The surface covered by this nanobody was a stretch of β-sheet on a DUF4288 domain-containing protein from Verrucomicrobiae. Phenylalanines and glutamates lay side by side on its strands, bordered by a helix and by loops. All structures and changes in binding described here came from computational prediction, and none was observed in an experiment.

Target sequence: MYSNYSSRLVYWANVEFSYEPGSRHHGEYEGGFVYCFVQASDARDALEQFQIEFAGRKLGIRFIEFISLYADVPWQSEKDQLHYDKIAARASTSEEVIFDSFEIYERR

Starting nanobody: EVQLLESGGGLVQPGGSLRLSCAASGFNFNVYLMSWVRQAPGKGPEWVSGIIGALDLIYYADSVKGRFTISRDNSKNTLYLQMNSLRAEDTAVYYCARGSLSGRRGDYAYRGQGTLVTVSS

A model of the two together, with the target as the first chain:
Amino acid sequence: MYSNYSSRLVYWANVEFSYEPGSRHHGEYEGGFVYCFVQASDARDALEQFQIEFAGRKLGIRFIEFISLYADVPWQSEKDQLHYDKIAARASTSEEVIFDSFEIYERR
Amino acid sequence: EVQLLESGGGLVQPGGSLRLSCAASGFNFNVYLMSWVRQAPGKGPEWVSGIIGALDLIYYADSVKGRFTISRDNSKNTLYLQMNSLRAEDTAVYYCARGSLSGRRGDYAYRGQGTLVTVSS
């Protein structure tokens, strides 16, 4: 209950998904993975928001590589940092889940 | 640099128990999916169990549910696998692995040398 008054910070995750019945590409592609970003009070809140968003798009979550506070990233690549900083900045001013580019597995 | 070191394997009779350990370093252990993966002789790798510590989310393969328990100790950066009611088909090299989305390649890119578990009469 009191955690609902905590400041919200940007969390991110790399999520593998499947195309479920009703999704745009079901039957054409099996799935893929995508980095996703959201303002959340903690990692569990972030996961719950990702679950709602994926379900609304008819995407099943198959695997989560990590879920972490974005500010904690120890960047080793300036190119990668510049890329993801832009997405995290969009997430910091939005109530919505923000996605990087979807990486789609090849057709089977 | 990511380092994972497994230990605790050995020879055990069917129905016996073993506890595997994995010492982890070089990354934020708590936020990644940490997994146990096993490889029996002449077979491909089989995912056994995983945990994301920050979420207290725990997953098991159907073949080990109710017999194996994954856990962690953040103060020691150590992952554990308690294996009970062991069977001959559990014989394998067990690897500690950090989660990877190289799934299109089936990649367990961060794993240790493994620890051998042999279940035999």

Residues are numbered sequentially along each chain, not by an antibody scheme. In the binder's CDR1, V31 and L33 paired their backbones with target I67 and E65, much as neighbouring strands do. L55 of CDR2 rested against the target helix, and L101 of CDR3 lay across the sheet. Each variant was made from the baseline, the best design up to that point.

## Variant 1: Y32→H

Y32→H, in CDR1, ranked worse than the starting design. The tyrosine had rested against target E65 and F66, whereas the histidine variant could not be placed reliably. A smaller, more polar ring may have covered that part of the strand less well.

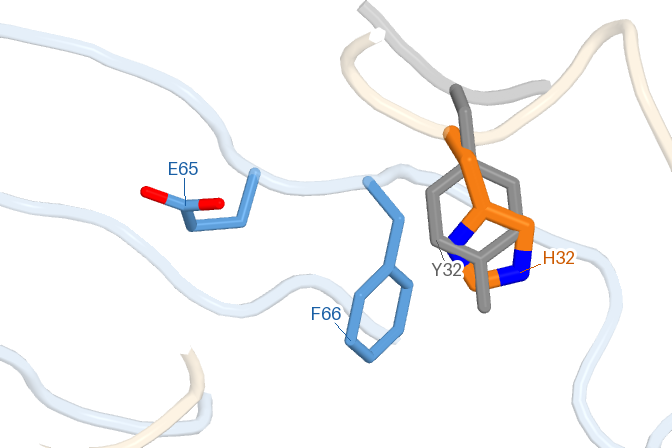
Y32→H beside target E65 and F66, with the old side chain in gray, the new one in orange and target residues in blue. In every panel, a dashed line is a polar contact in that particular model; the discussion ignores those that don't recur across predictions.

## Variant 2: L33→E and G103→N

With L33→E and G103→N, the nanobody was predicted to bind far more weakly. L33 had leaned on target F63, while G103 in CDR3 had no lasting contact. No dependable complex emerged. A carboxylate between target F63 and the acidic E65 was a plausible liability, although the changes were not separated.

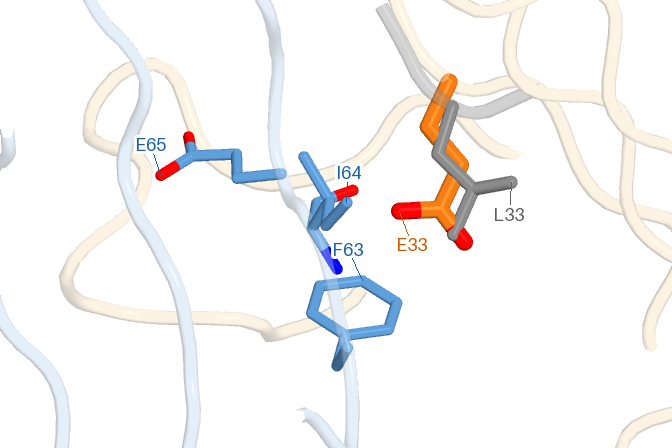
L33→E, laid onto the earlier pose, with target F63, I64 and E65.

## Variant 3: L55→I and L101→Q

The pair L55→I and L101→Q was expected to hurt. L55 had met target A43, R44, L47 and I67, and L101 had covered a patch including target F33 and F63. The new arrangement was uncertain, and either altered branching at the helix or a polar amide over the rings could have been responsible.

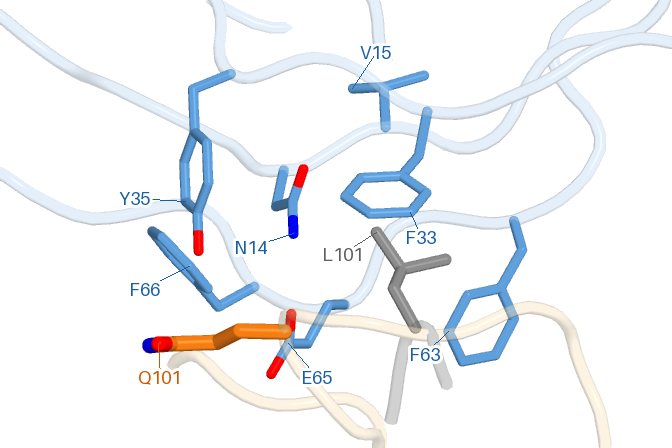
L101→Q, laid onto the earlier pose, among target residues including F33, F63 and E65.

## Variant 4: Y32→T and S100→L

Together, Y32→T and S100→L ranked far worse. The first removed the ring lying against target E65 and F66, and the second put a larger, nonpolar group where CDR3 had only grazed E65. Without a reliable structure, lost packing could not be distinguished from new crowding.

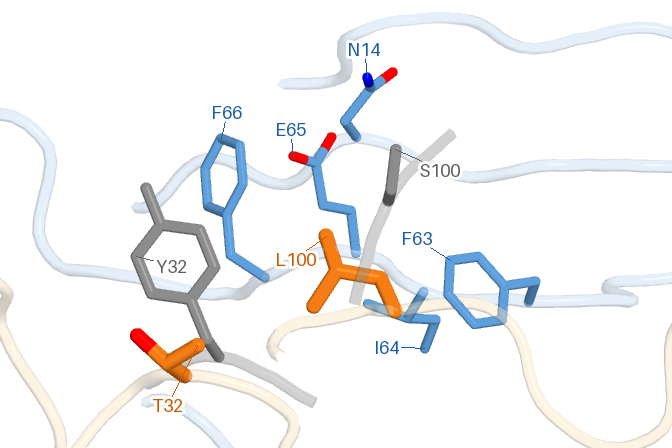
S100→L and Y32→T, laid onto the earlier pose, near target N14 and F63 through F66.

## Variant 5: L57→D and L101→I

Much weaker binding was predicted for L57→D with L101→I. L57 in CDR2 had only brushed target L47, whereas L101 had spread over the sheet. The variant's placement was unresolved. A charge near the helix, a poorer fit of isoleucine on the sheet, or both may have contributed.

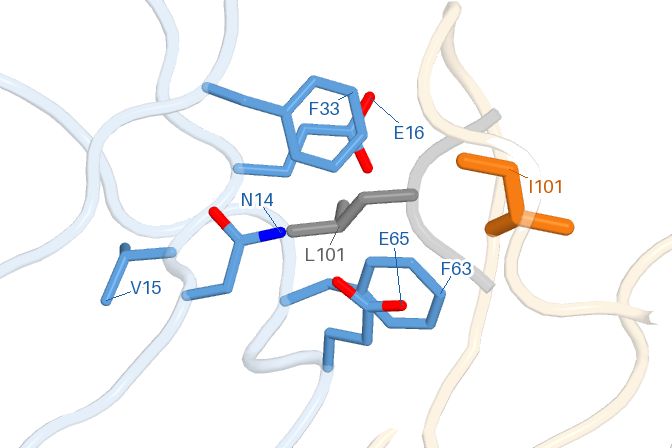
L101→I with target N14, V15, E16, F33, F63 and E65.

## Variant 6: G99→K

G99→K, in CDR3, ranked far better and became the baseline. Glycine had scarcely reached target F63 and E65. Lysine lay against F63 and formed a salt bridge with target E16, while the binder's L101 gained a backbone hydrogen bond to target E65. A hydrocarbon stem with a charged tip seemed well suited to this aromatic, acidic patch, though replacing a flexible glycine may also have steadied the loop.

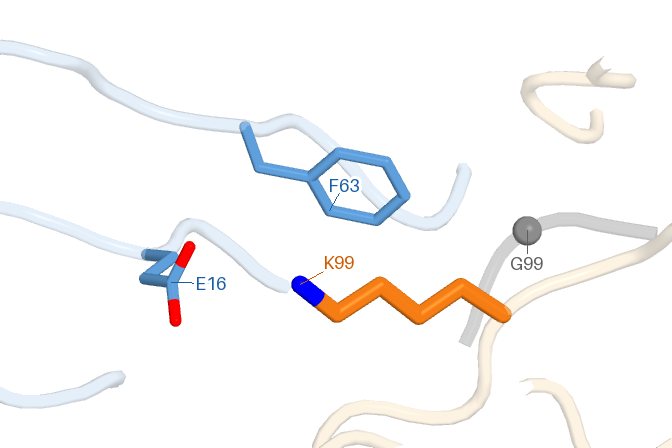
G99→K beside target E16 and F63.

## Variant 7: Y32→L

Y32→L was expected to hurt greatly. Tyrosine's contacts with target E65 and F66 gave way to an uncertain binding arrangement. Hydrophobicity alone apparently could not replace the broad, flat phenol ring.

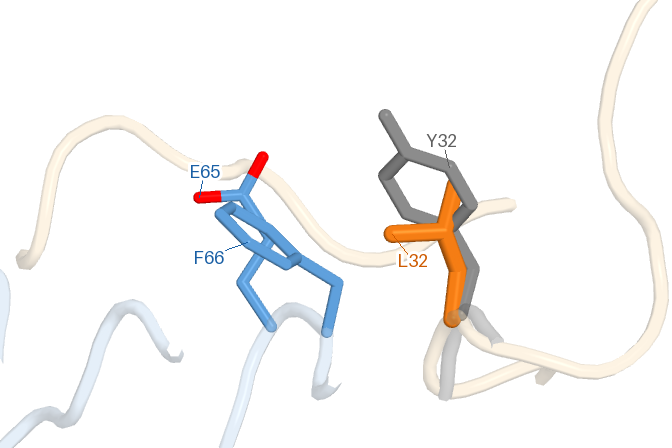
Y32→L, laid onto the earlier pose, beside target E65 and F66.

## Variant 8: L33→I

The L33→I variant was predicted to bind far more weakly. Leucine had touched target F63 while pairing its backbone with E65, but its isomer yielded no trustworthy complex. Because size and polarity hardly changed, the result suggested a site sensitive to shape.

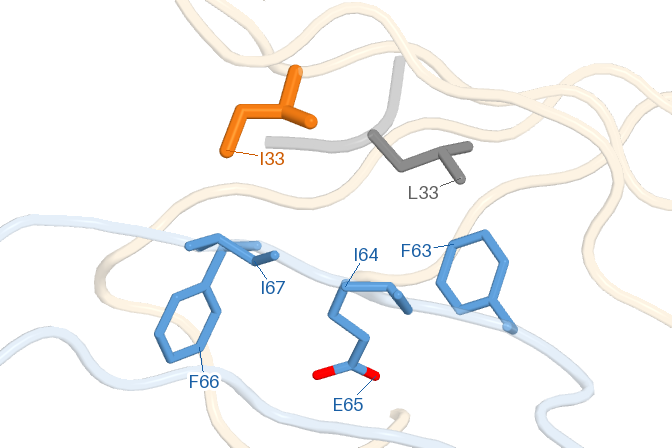
L33→I along target F63 through I67.

## Variant 9: L55→Q

L55→Q ranked far worse. In the baseline, leucine had nestled against target A43, R44 and I67, with a backbone hydrogen bond to R44. The glutamine variant could not be positioned with confidence, perhaps because an amide was a poor substitute in largely nonpolar packing.

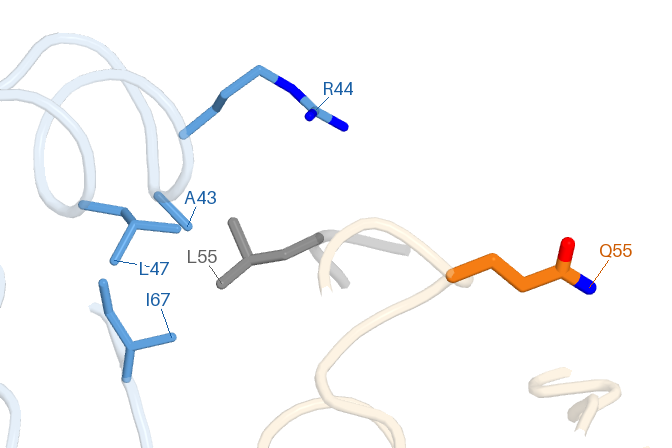
L55→Q, laid onto the earlier pose, with target A43, R44, L47 and I67.

## Variant 10: S100→G

Weaker binding was predicted for S100→G. Both residues only skimmed target E65. Elsewhere, binder L55 gained contact with target L47, but L101 lost its backbone hydrogen bond to target E65. Glycine may have loosened the loop that presented L101.

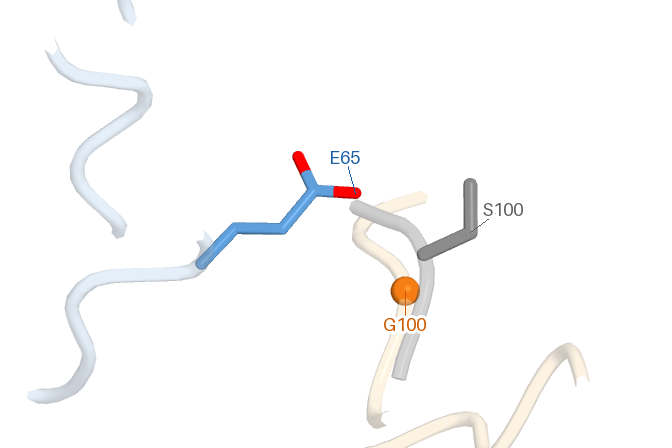
S100→G near target E65.

## Variant 11: Y32→R

Y32→R ranked far worse. Although the tyrosine had lain against acidic target E65 as well as F66, a positive charge there produced no well-defined complex. As with histidine and leucine, loss of tyrosine's particular fit was the likely cause.

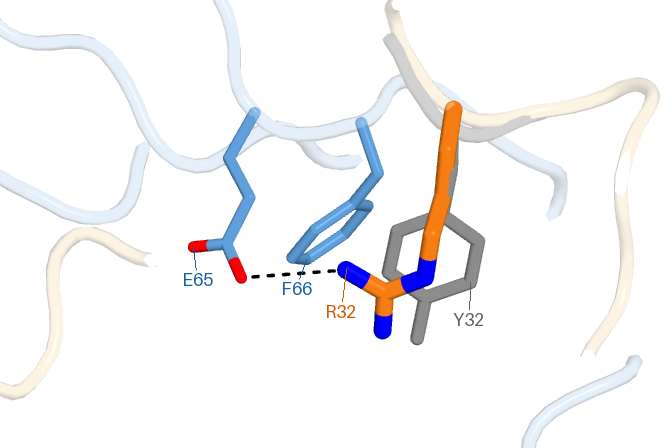
Y32→R beside target E65 and F66.

## Variant 12: L101→W

L101→W was expected to hurt. Tryptophan kept most of leucine's partners and added a hydrogen bond to target Y105, but lost contact with target V15 and the backbone hydrogen bond to E65. The larger ring apparently sat less well on the sheet.

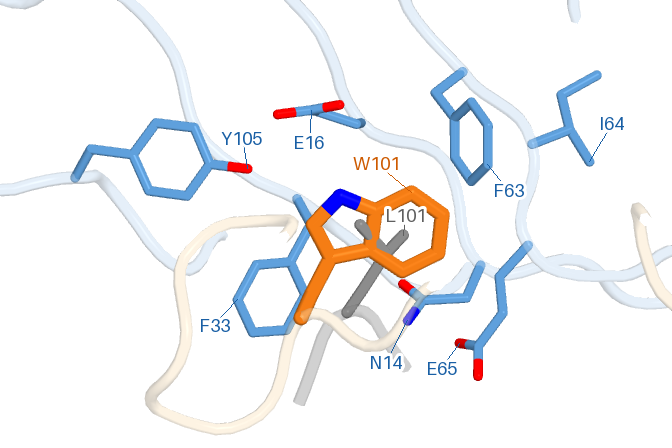
L101→W among target residues including F33, F63, E65 and Y105.

## Variant 13: L55→E

With L55→E, predicted binding was far weaker. Leucine's packing against target A43, R44 and I67 was replaced by no reliable arrangement, despite the positive charge on R44. Taken with glutamine, this suggested that the site favored hydrocarbon contact over polar pairing.

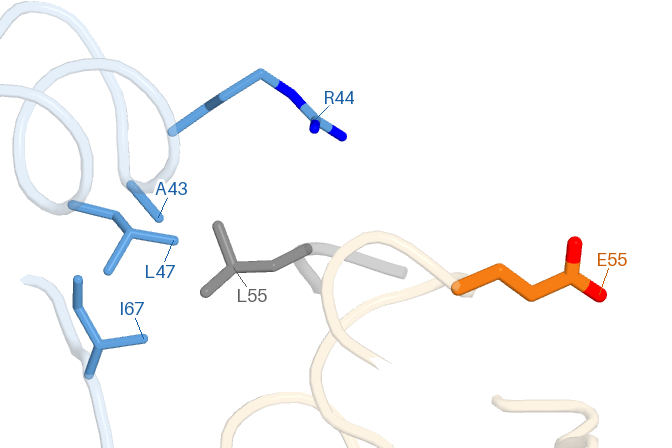
L55→E, laid onto the earlier pose, with target A43, R44, L47 and I67.

## Variant 14: V31→I

V31→I ranked worse. Isoleucine preserved valine's backbone pairing with target I67 and its contact with S68, and also reached F66. The contacts did not explain the decline.

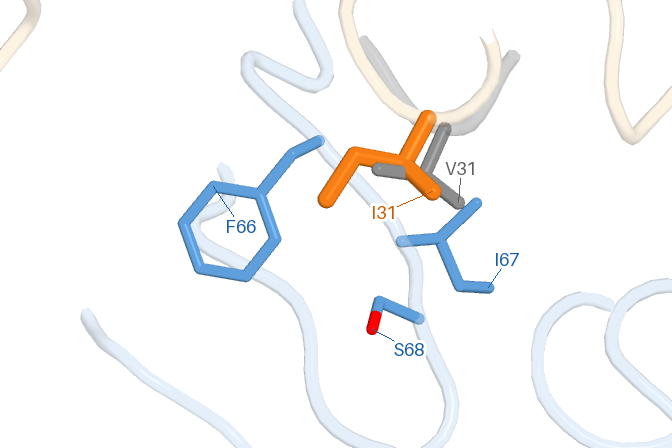
V31→I beside target F66, I67 and S68.

## Variant 15: K99→V

K99→V ranked about the same, and lysine was retained. Valine gave up the salt bridge to target E16 and the contact with F63, merely grazing E65. Binder L55 gained target L47, and L101 lost target V15. The salt bridge therefore looked dispensable, and the earlier gain may have owed much to replacing glycine.

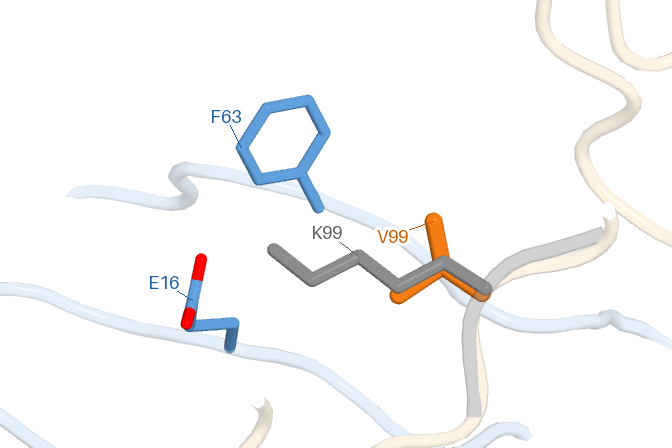
K99→V beside target E16 and F63.

## Variant 16: S100→K

The S100→K variant was predicted to bind more tightly and became the baseline. Like serine, lysine made only glancing contact with target E65, so no new direct interaction explained the gain. Longer-range attraction to the nearby glutamates was one possibility.

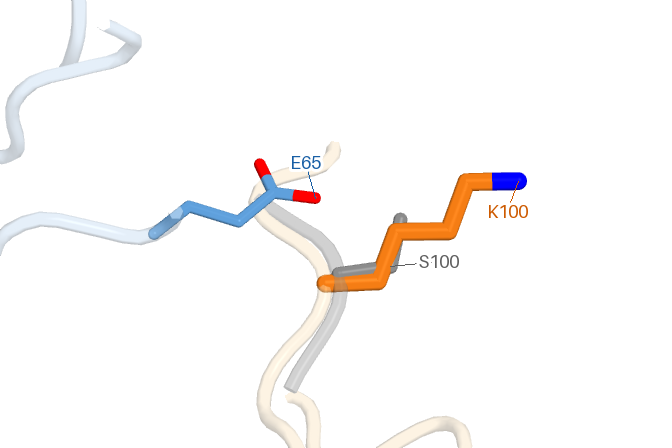
S100→K near target E65.

## Variant 17: L101→Y

L101→Y ranked worse. Tyrosine formed a hydrogen bond to target E16 and still touched F33 and E65, but gave up N14, V15, F63 and the backbone hydrogen bond to E65. As with tryptophan, a new polar contact apparently did not make up for leucine's fit.

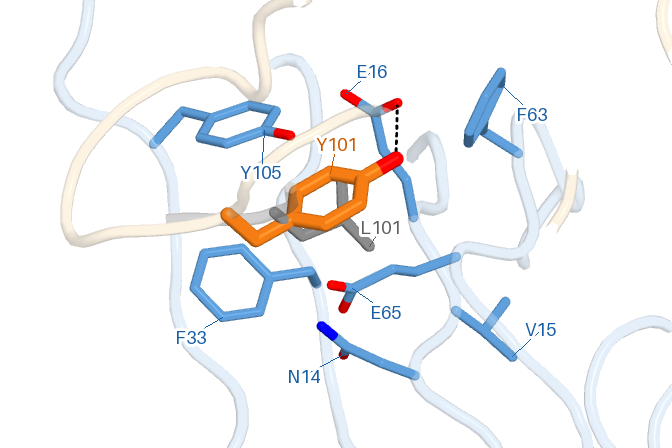
L101→Y among target residues including E16, F33, F63 and E65.

## Variant 18: R104→G

R104→G was expected to make little difference and was not carried forward. By this stage the CDR3 arginine only brushed target Y105, and glycine made no persistent contact, so there was probably little to lose.

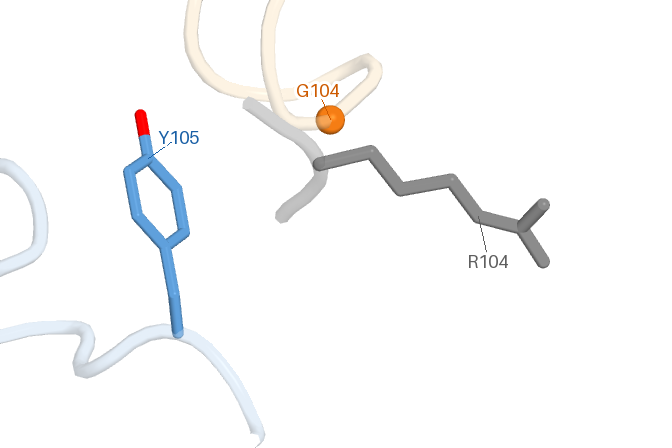
R104→G near target Y105.

## Variant 19: L33→T and G106→A

L33→T with G106→A ranked better, and both were kept. Threonine preserved the contact with target F63 and the backbone pairing with E65, and added a hydrogen bond to the backbone of I64. In CDR3, G106 had grazed target E16, whereas alanine had no steady partner. Binder I52 and L55 lost their packing with target I64 and I67, respectively, and L101 lost its backbone hydrogen bond to target E65. Threonine's small size and hydroxyl may explain why it was accommodated where the similarly branched isoleucine was not, but neither change was tested alone.

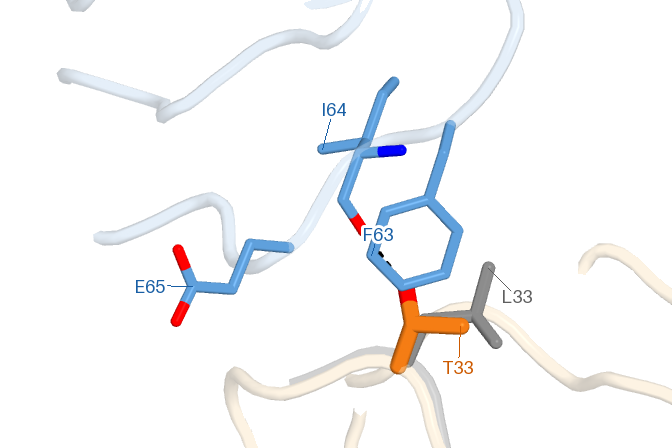
L33→T beside target F63, I64 and E65.

## The resulting design

The best design was variant 19, which carried L33→T, G99→K, S100→K and G106→A and ranked far better than the start. Its interface was modelled with confidence and included a salt bridge from binder R105 to target E30, with that arginine also lying against target Y105.

Final nanobody: EVQLLESGGGLVQPGGSLRLSCAASGFNFNVYTMSWVRQAPGKGPEWVSGIIGALDLIYYADSVKGRFTISRDNSKNTLYLQMNSLRAEDTAVYYCARKKLSGRRADYAYRGQGTLVTVSS

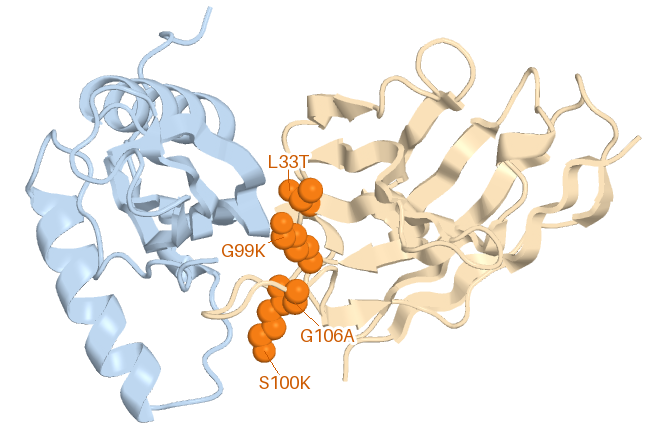
The whole final complex, with the target in pale blue, the binder in pale orange and the side chains that differ from the start as orange spheres.

## What the target asked of a binder

The predictions favored a binder that paired its CDR1 backbone with target E65 and I67 and surrounded that pairing with closely fitting side chains. On the binder, these were valine at 31, tyrosine at 32, leucine at 55 against the helix, and leucine at 101 over target F33 and F63. Position 33 accepted leucine or, alongside A106, a threonine that bonded to the target backbone. In CDR3, lysine or valine served at 99, and lysine was preferred at 100.

The predictions disfavored glycine at 99 or 100, every tested replacement of Y32, polar or acidic groups at 55, and large aromatic rings at 101, even when those rings added a hydrogen bond. Seemingly conservative changes also called for caution, since isoleucine was expected to hurt at both 31 and 33.